User: The target is a DUF7689 domain-containing protein from Planctomycetota: MEADENFPRLTPENHRVTSPAMIDYNCIAWAAGDTERWWEPGVFWPIVSPPDEYGIGILETAFKSLGFEACNGEESDPGFEKIAIYGNNLFYTHAARQLPTGKWTSKLGKLEDIEHDTPDVVAGGIYGDSKTRVT
The starting nanobody is: QLQLQESGPGLVKPSETLSLTCTVSGGSVLIGGIISGWIRQPPGKGLEWIGHINSRRRTKYEPSLENRVTISVDTSKNQFSLKLSSVTAADTAVYYCARFDFGEPEIHRGQGTLVTVSS
Where do they meet?

Model: Mostly at target loops. The binder's CDR3 lies against the target's W38, Y54, F91 and Y92, while CDR2 faces the acidic D52 and E53. Numbering runs sequentially along each chain. All structures and outcomes here are computed predictions about the interface, not measurements.

User: What does F102→N + E104→Q do to the binder?

Model: It is predicted to bind worse than the start. Binder F102 touches target Y54, F91 and Y92, and binder E104 forms a salt bridge with target K110. The candidate cannot be placed reliably; losing either the ring or the charge could be responsible.

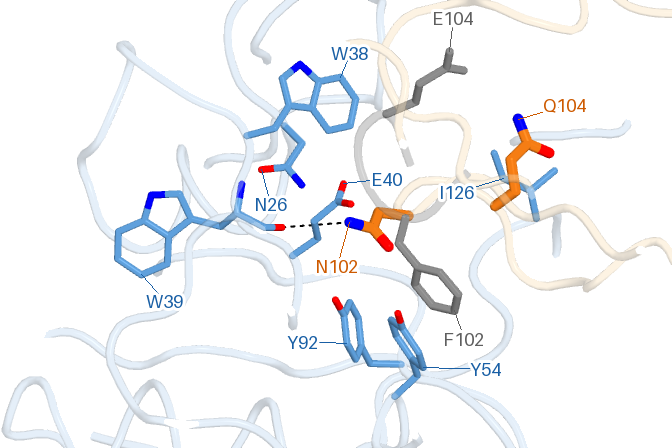
F102→N + E104→Q near target W38, Y54 and Y92, with old side chains gray, new ones orange and target residues blue. Here and below, any dashes link polar atoms that lie close in one sampled model; some don't hold up in repeat predictions, and the text doesn't count them.

User: And R58→K + G103→D?

Model: The modelled interaction gets weaker, with no dependable pose. Originally, binder R58 pairs with target D52, and binder G103's backbone hydrogen-bonds to target N26. Aspartate might crowd that backbone contact, though its effect is not isolated.

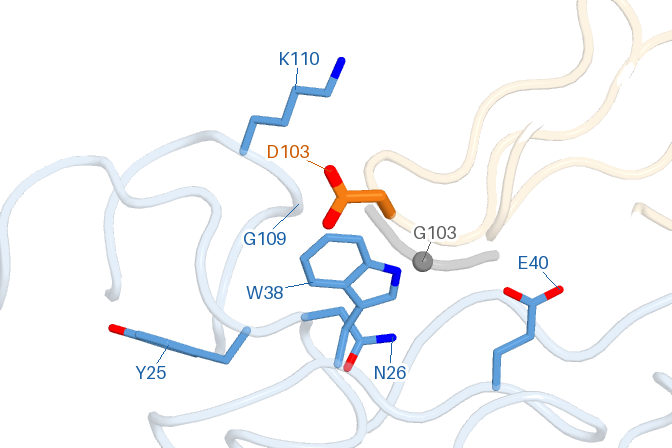
G103→D near target N26, W38 and E40.

User: What about I35→K + F100→L?

Model: This candidate comes out behind in the prediction. Binder I35 rests against target Y54 and F91, and binder F100 against target F91 and T93. The new arrangement is uncertain, but a charge and a smaller side chain may both suit this aromatic patch poorly.

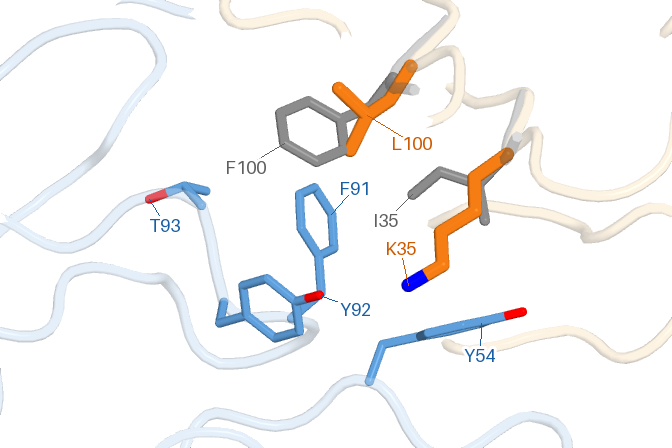
I35→K + F100→L laid onto the earlier pose, beside target Y54, F91 and T93.

User: How does I35→Y + E104→H fare?

Model: It is predicted to bind worse, and its contacts are unresolved. Tyrosine may be too bulky beside target Y54 and F91, while histidine gives up the salt bridge to target K110.

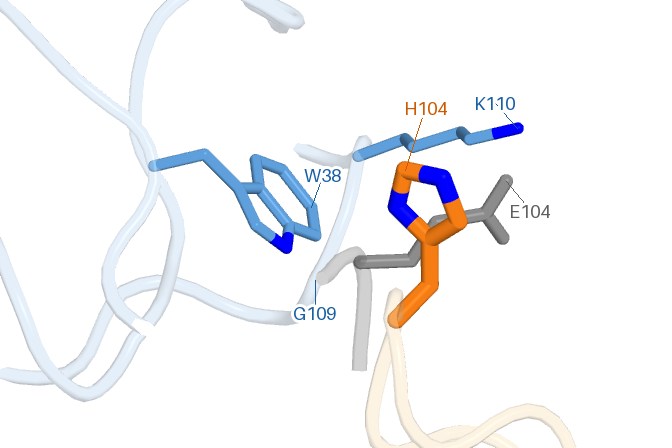
E104→H beside target W38, G109 and K110.

User: What happens with H52→R + I107→Y?

Model: The prediction is about level, so the start remains the best design so far. Binder R52 keeps target L90 and trades F91 for a hydrogen bond to target D52's backbone. Tyrosine touches target I126 as isoleucine does. Elsewhere, binder F100 gains I126 and binder K60 loses its salt bridge to target E53, so the changes may cancel.

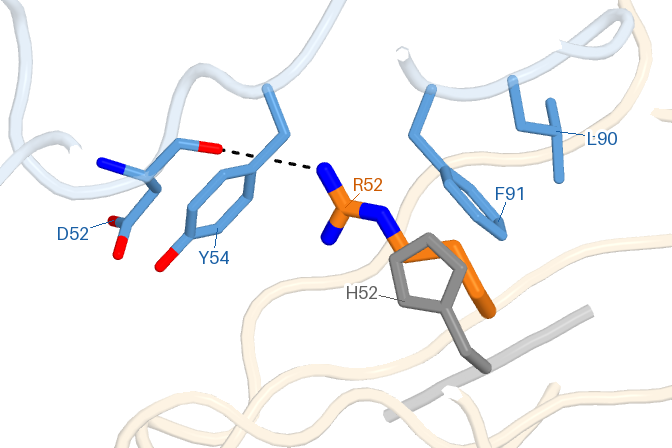
H52→R among target D52, L90 and F91.

User: And G103→Y + E106→Y?

Model: The modelled interaction gets weaker, and no trustworthy pose emerges. Binder E106 has no steady contact to lose, whereas G103 bonds to target N26. A ring replacing glycine might distort the loop, but either mutation could contribute.

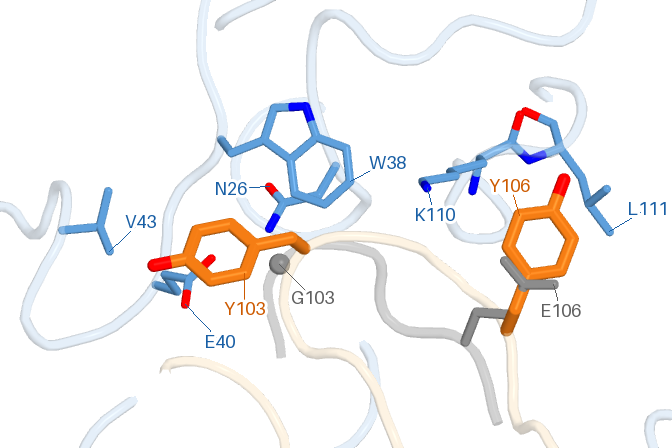
G103→Y + E106→Y laid onto the earlier pose, near target N26, W38 and K110.

User: What does F100→W + E104→L do?

Model: It comes out far ahead in the prediction and becomes the best design so far. Tryptophan keeps target F91 and T93 and extends to I126 and Y127. Leucine lies against target W38 and K110, while binder E106 takes over the salt bridge. Broader nonpolar contact probably helps, though the two contributions are not separated.

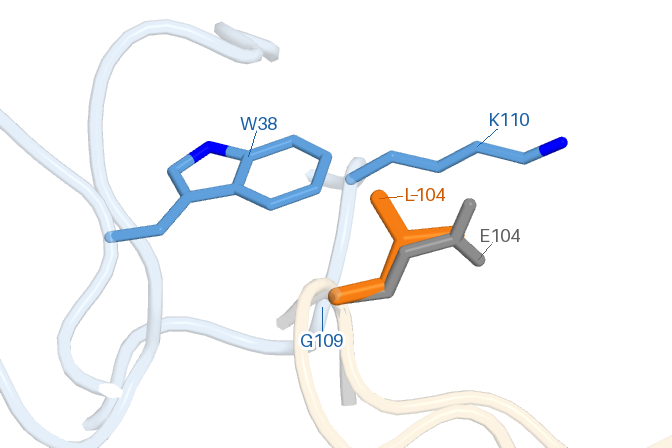
E104→L beside target W38, G109 and K110.

User: On that design, what about N54→S?

Model: The modelled interaction gets stronger, and the mutation is kept. Serine preserves the hydrogen bond to target D52 and also nestles against it. Binder I35 gains contact with target Y54, although binder R56 loses its salt bridge to D52. The shorter side chain may allow a closer fit.

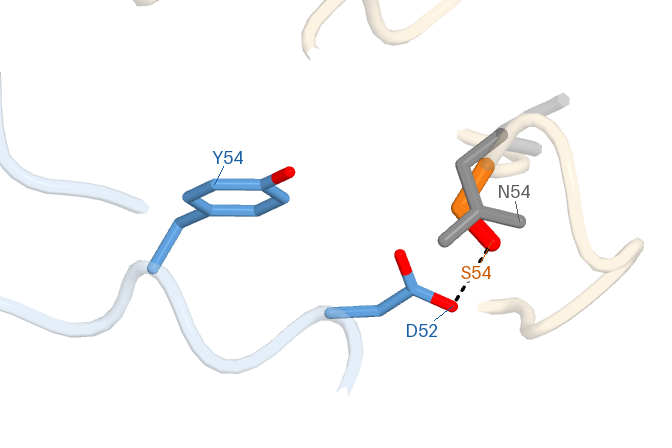
N54→S beside target D52 and Y54.

User: And Y61→Q + P105→M?

Model: This candidate is predicted to bind better, and both mutations carry forward. Where proline touches only target C27, methionine also reaches N26, I28, Y92 and T93. Binder position 61 just grazes target L90 either way, so the long, flexible methionine is the likelier contributor, though it is not isolated.

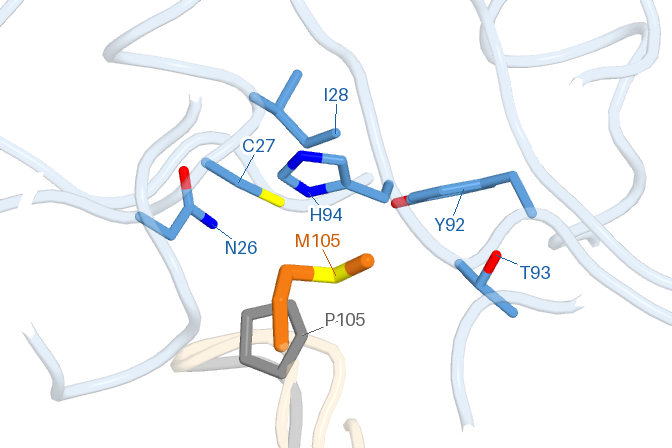
P105→M among target N26, C27, I28, Y92 and T93.

User: What about R58→K alone?

Model: Predicted binding hardly changes, and arginine stays. A hydrogen bond to target P51's backbone gives way to a salt bridge with target E53, apparently an even exchange. This points to G103→D as the likelier problem in the earlier pair.

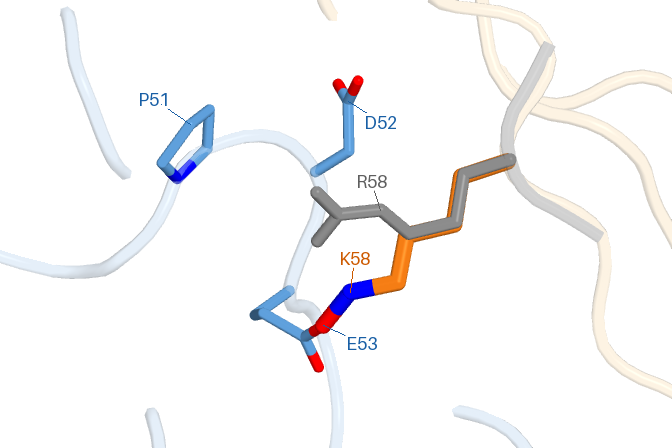
R58→K near target P51, D52 and E53.

User: How does W100→I + E106→D compare?

Model: It falls behind in the prediction. Isoleucine retains target F91 but misses T93 and Y127, and binder M105 loses target N26 and I28. Aspartate meets target K110 more fully than glutamate does, which seems not to compensate.

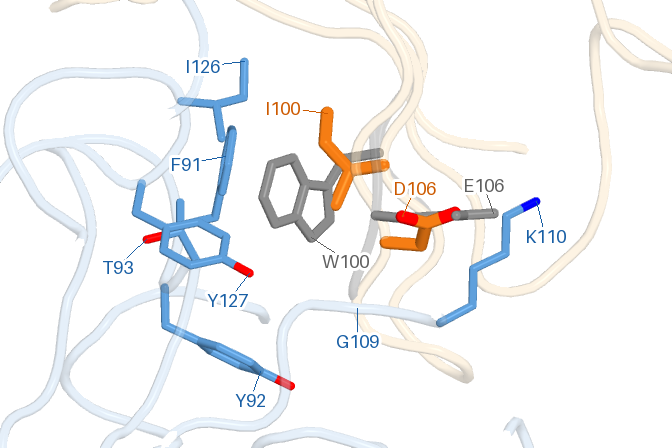
W100→I + E106→D with target F91, T93, K110 and Y127.

User: And M105→I + I107→D?

Model: The modelled interaction gets much weaker, with no reliable placement. Branched isoleucine may not fit where methionine reaches toward target I28 and Y92, and aspartate brings a charge to a nonpolar contact with target I126.

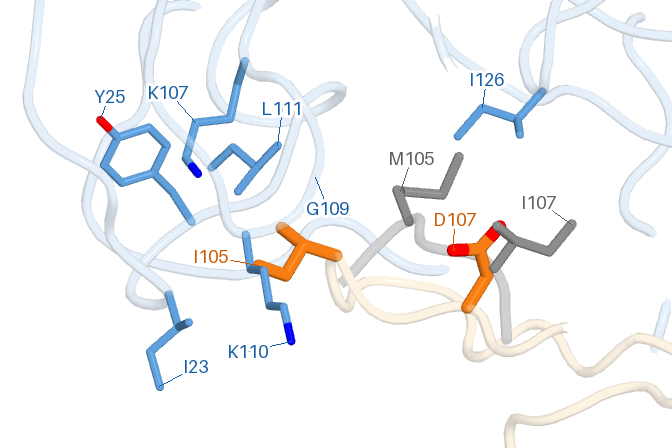
M105→I + I107→D laid onto the earlier pose, near target G109, K110 and I126.

User: What about M105→S + I107→L?

Model: It is predicted to bind worse. Serine hydrogen-bonds to target T93's backbone but gives up methionine's broad contact, while leucine still touches target I126. The new bond seems a poor substitute for filling that space.

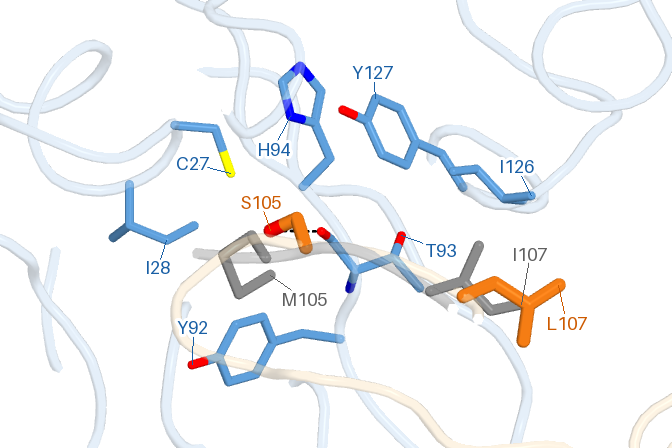
M105→S + I107→L beside target C27, T93 and I126.

User: What happens with W100→F + M105→P?

Model: Together, these starting residues come out far behind the best design so far in the prediction. Phenylalanine loses target Y127, and proline retains only target C27. Shrinking both neighbouring contacts probably leaves less surface buried.

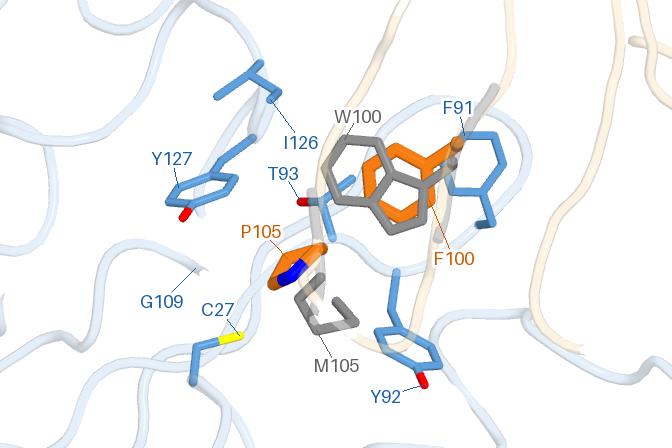
W100→F + M105→P with target C27, F91, T93 and Y127.

User: And F102→L?

Model: This single mutation is predicted to bind far worse. Phenylalanine touches target E40, Y54, F91 and Y92, whereas leucine keeps only Y54. Binder L104 and M105 also lose contacts, suggesting that the ring both fits the aromatic cluster and steadies CDR3.

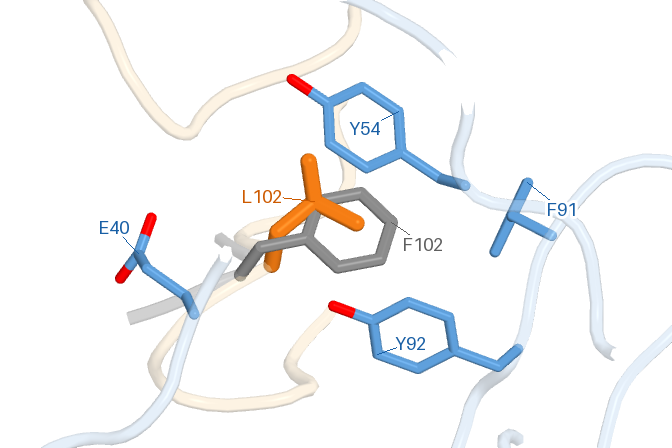
F102→L among target E40, Y54, F91 and Y92.

User: What does S54→T + Q61→Y do?

Model: It comes out about even in the prediction and is not kept. Threonine, another small hydroxyl residue, preserves serine's hydrogen bond and contact with target D52. Tyrosine, like glutamine, only brushes target L90.

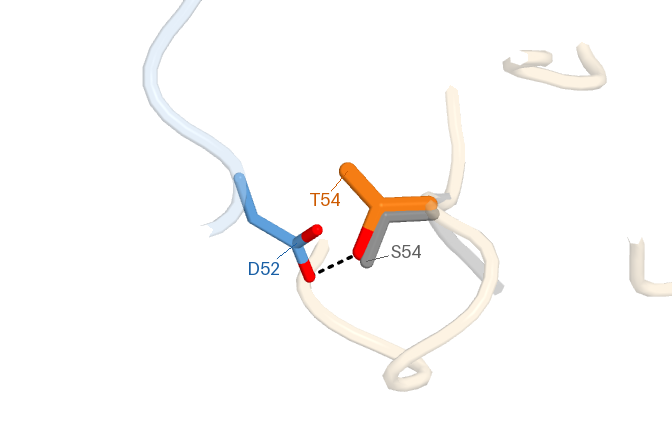
S54→T beside target D52.

User: How about W100→F + L104→E?

Model: The modelled interaction gets weaker. Glutamate keeps target W38 but exchanges I23 for K110, perhaps sacrificing nonpolar contact. Phenylalanine here touches the same target residues as tryptophan, so the contacts do not explain any cost at that position.

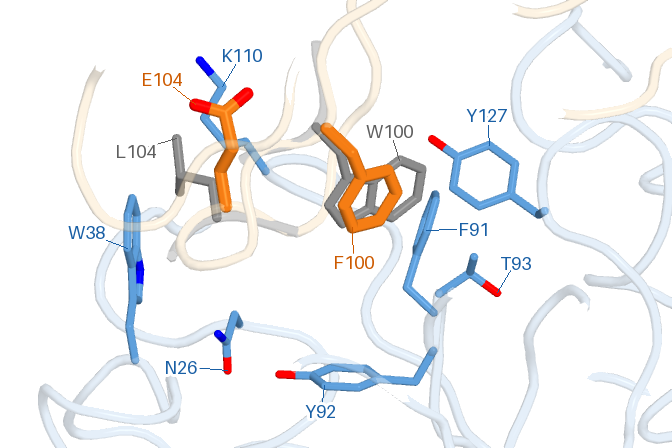
W100→F + L104→E with target W38, F91, K110 and Y127.

User: And S54→N + M105→G?

Model: The prediction puts it behind. Asparagine touches target D52 without serine's hydrogen bond. Glycine, lacking a side chain, loses methionine's contacts and merely skims target G109 and Y127. Both losses may matter.

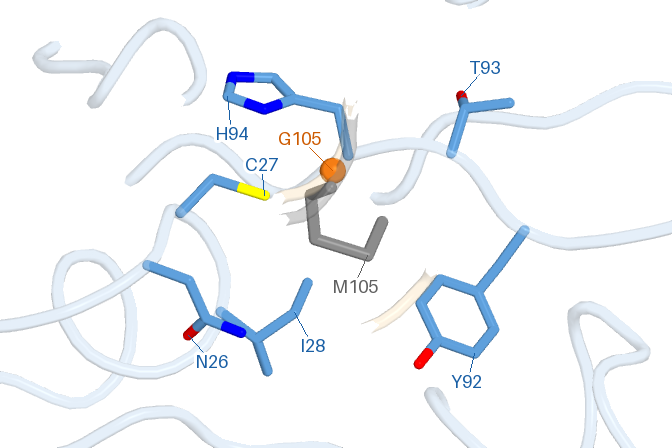
M105→G near target C27, I28, Y92 and T93.

User: Which design is best overall?

Model: The one carrying N54→S + Y61→Q + F100→W + E104→L + P105→M. It has a confidently modelled interface and is predicted to bind far better than the start: QLQLQESGPGLVKPSETLSLTCTVSGGSVLIGGIISGWIRQPPGKGLEWIGHISSRRRTKQEPSLENRVTISVDTSKNQFSLKLSSVTAADTAVYYCARWDFGLMEIHRGQGTLVTVSS

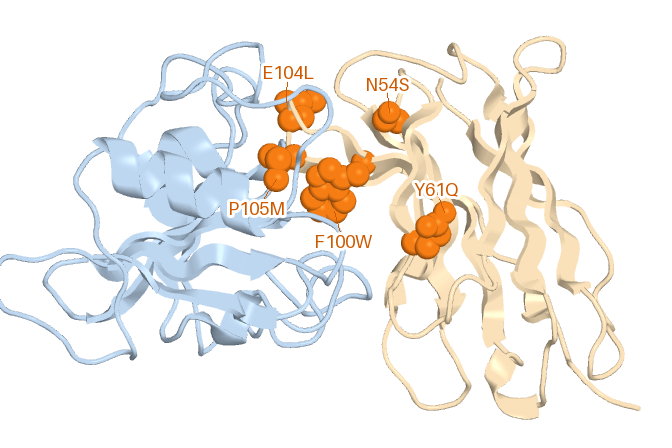
The final complex, with the target pale blue, the binder pale orange and side chains that differ from the start as orange spheres.

User: What does this target want from a binder?

Model: The predictions favor a CDR3 with large nonpolar side chains. The clearest case is binder F102, set among target Y54, F91 and Y92. Paired mutations also support binder W100 against target F91, T93 and Y127, binder L104 against target I23 and W38, and binder M105 reaching target C27, I28 and Y92.

In CDR2, they favor a small hydroxyl residue at position 54 to bond with target D52. Binder position 58 accepts arginine or lysine, and 61 seems to matter little.

They disfavor removing the ring at binder 102 or shrinking 100 and 105. More tentatively, they argue against replacing binder G103, adding charge or bulk at 35, or putting an acid at 107 beside target I126.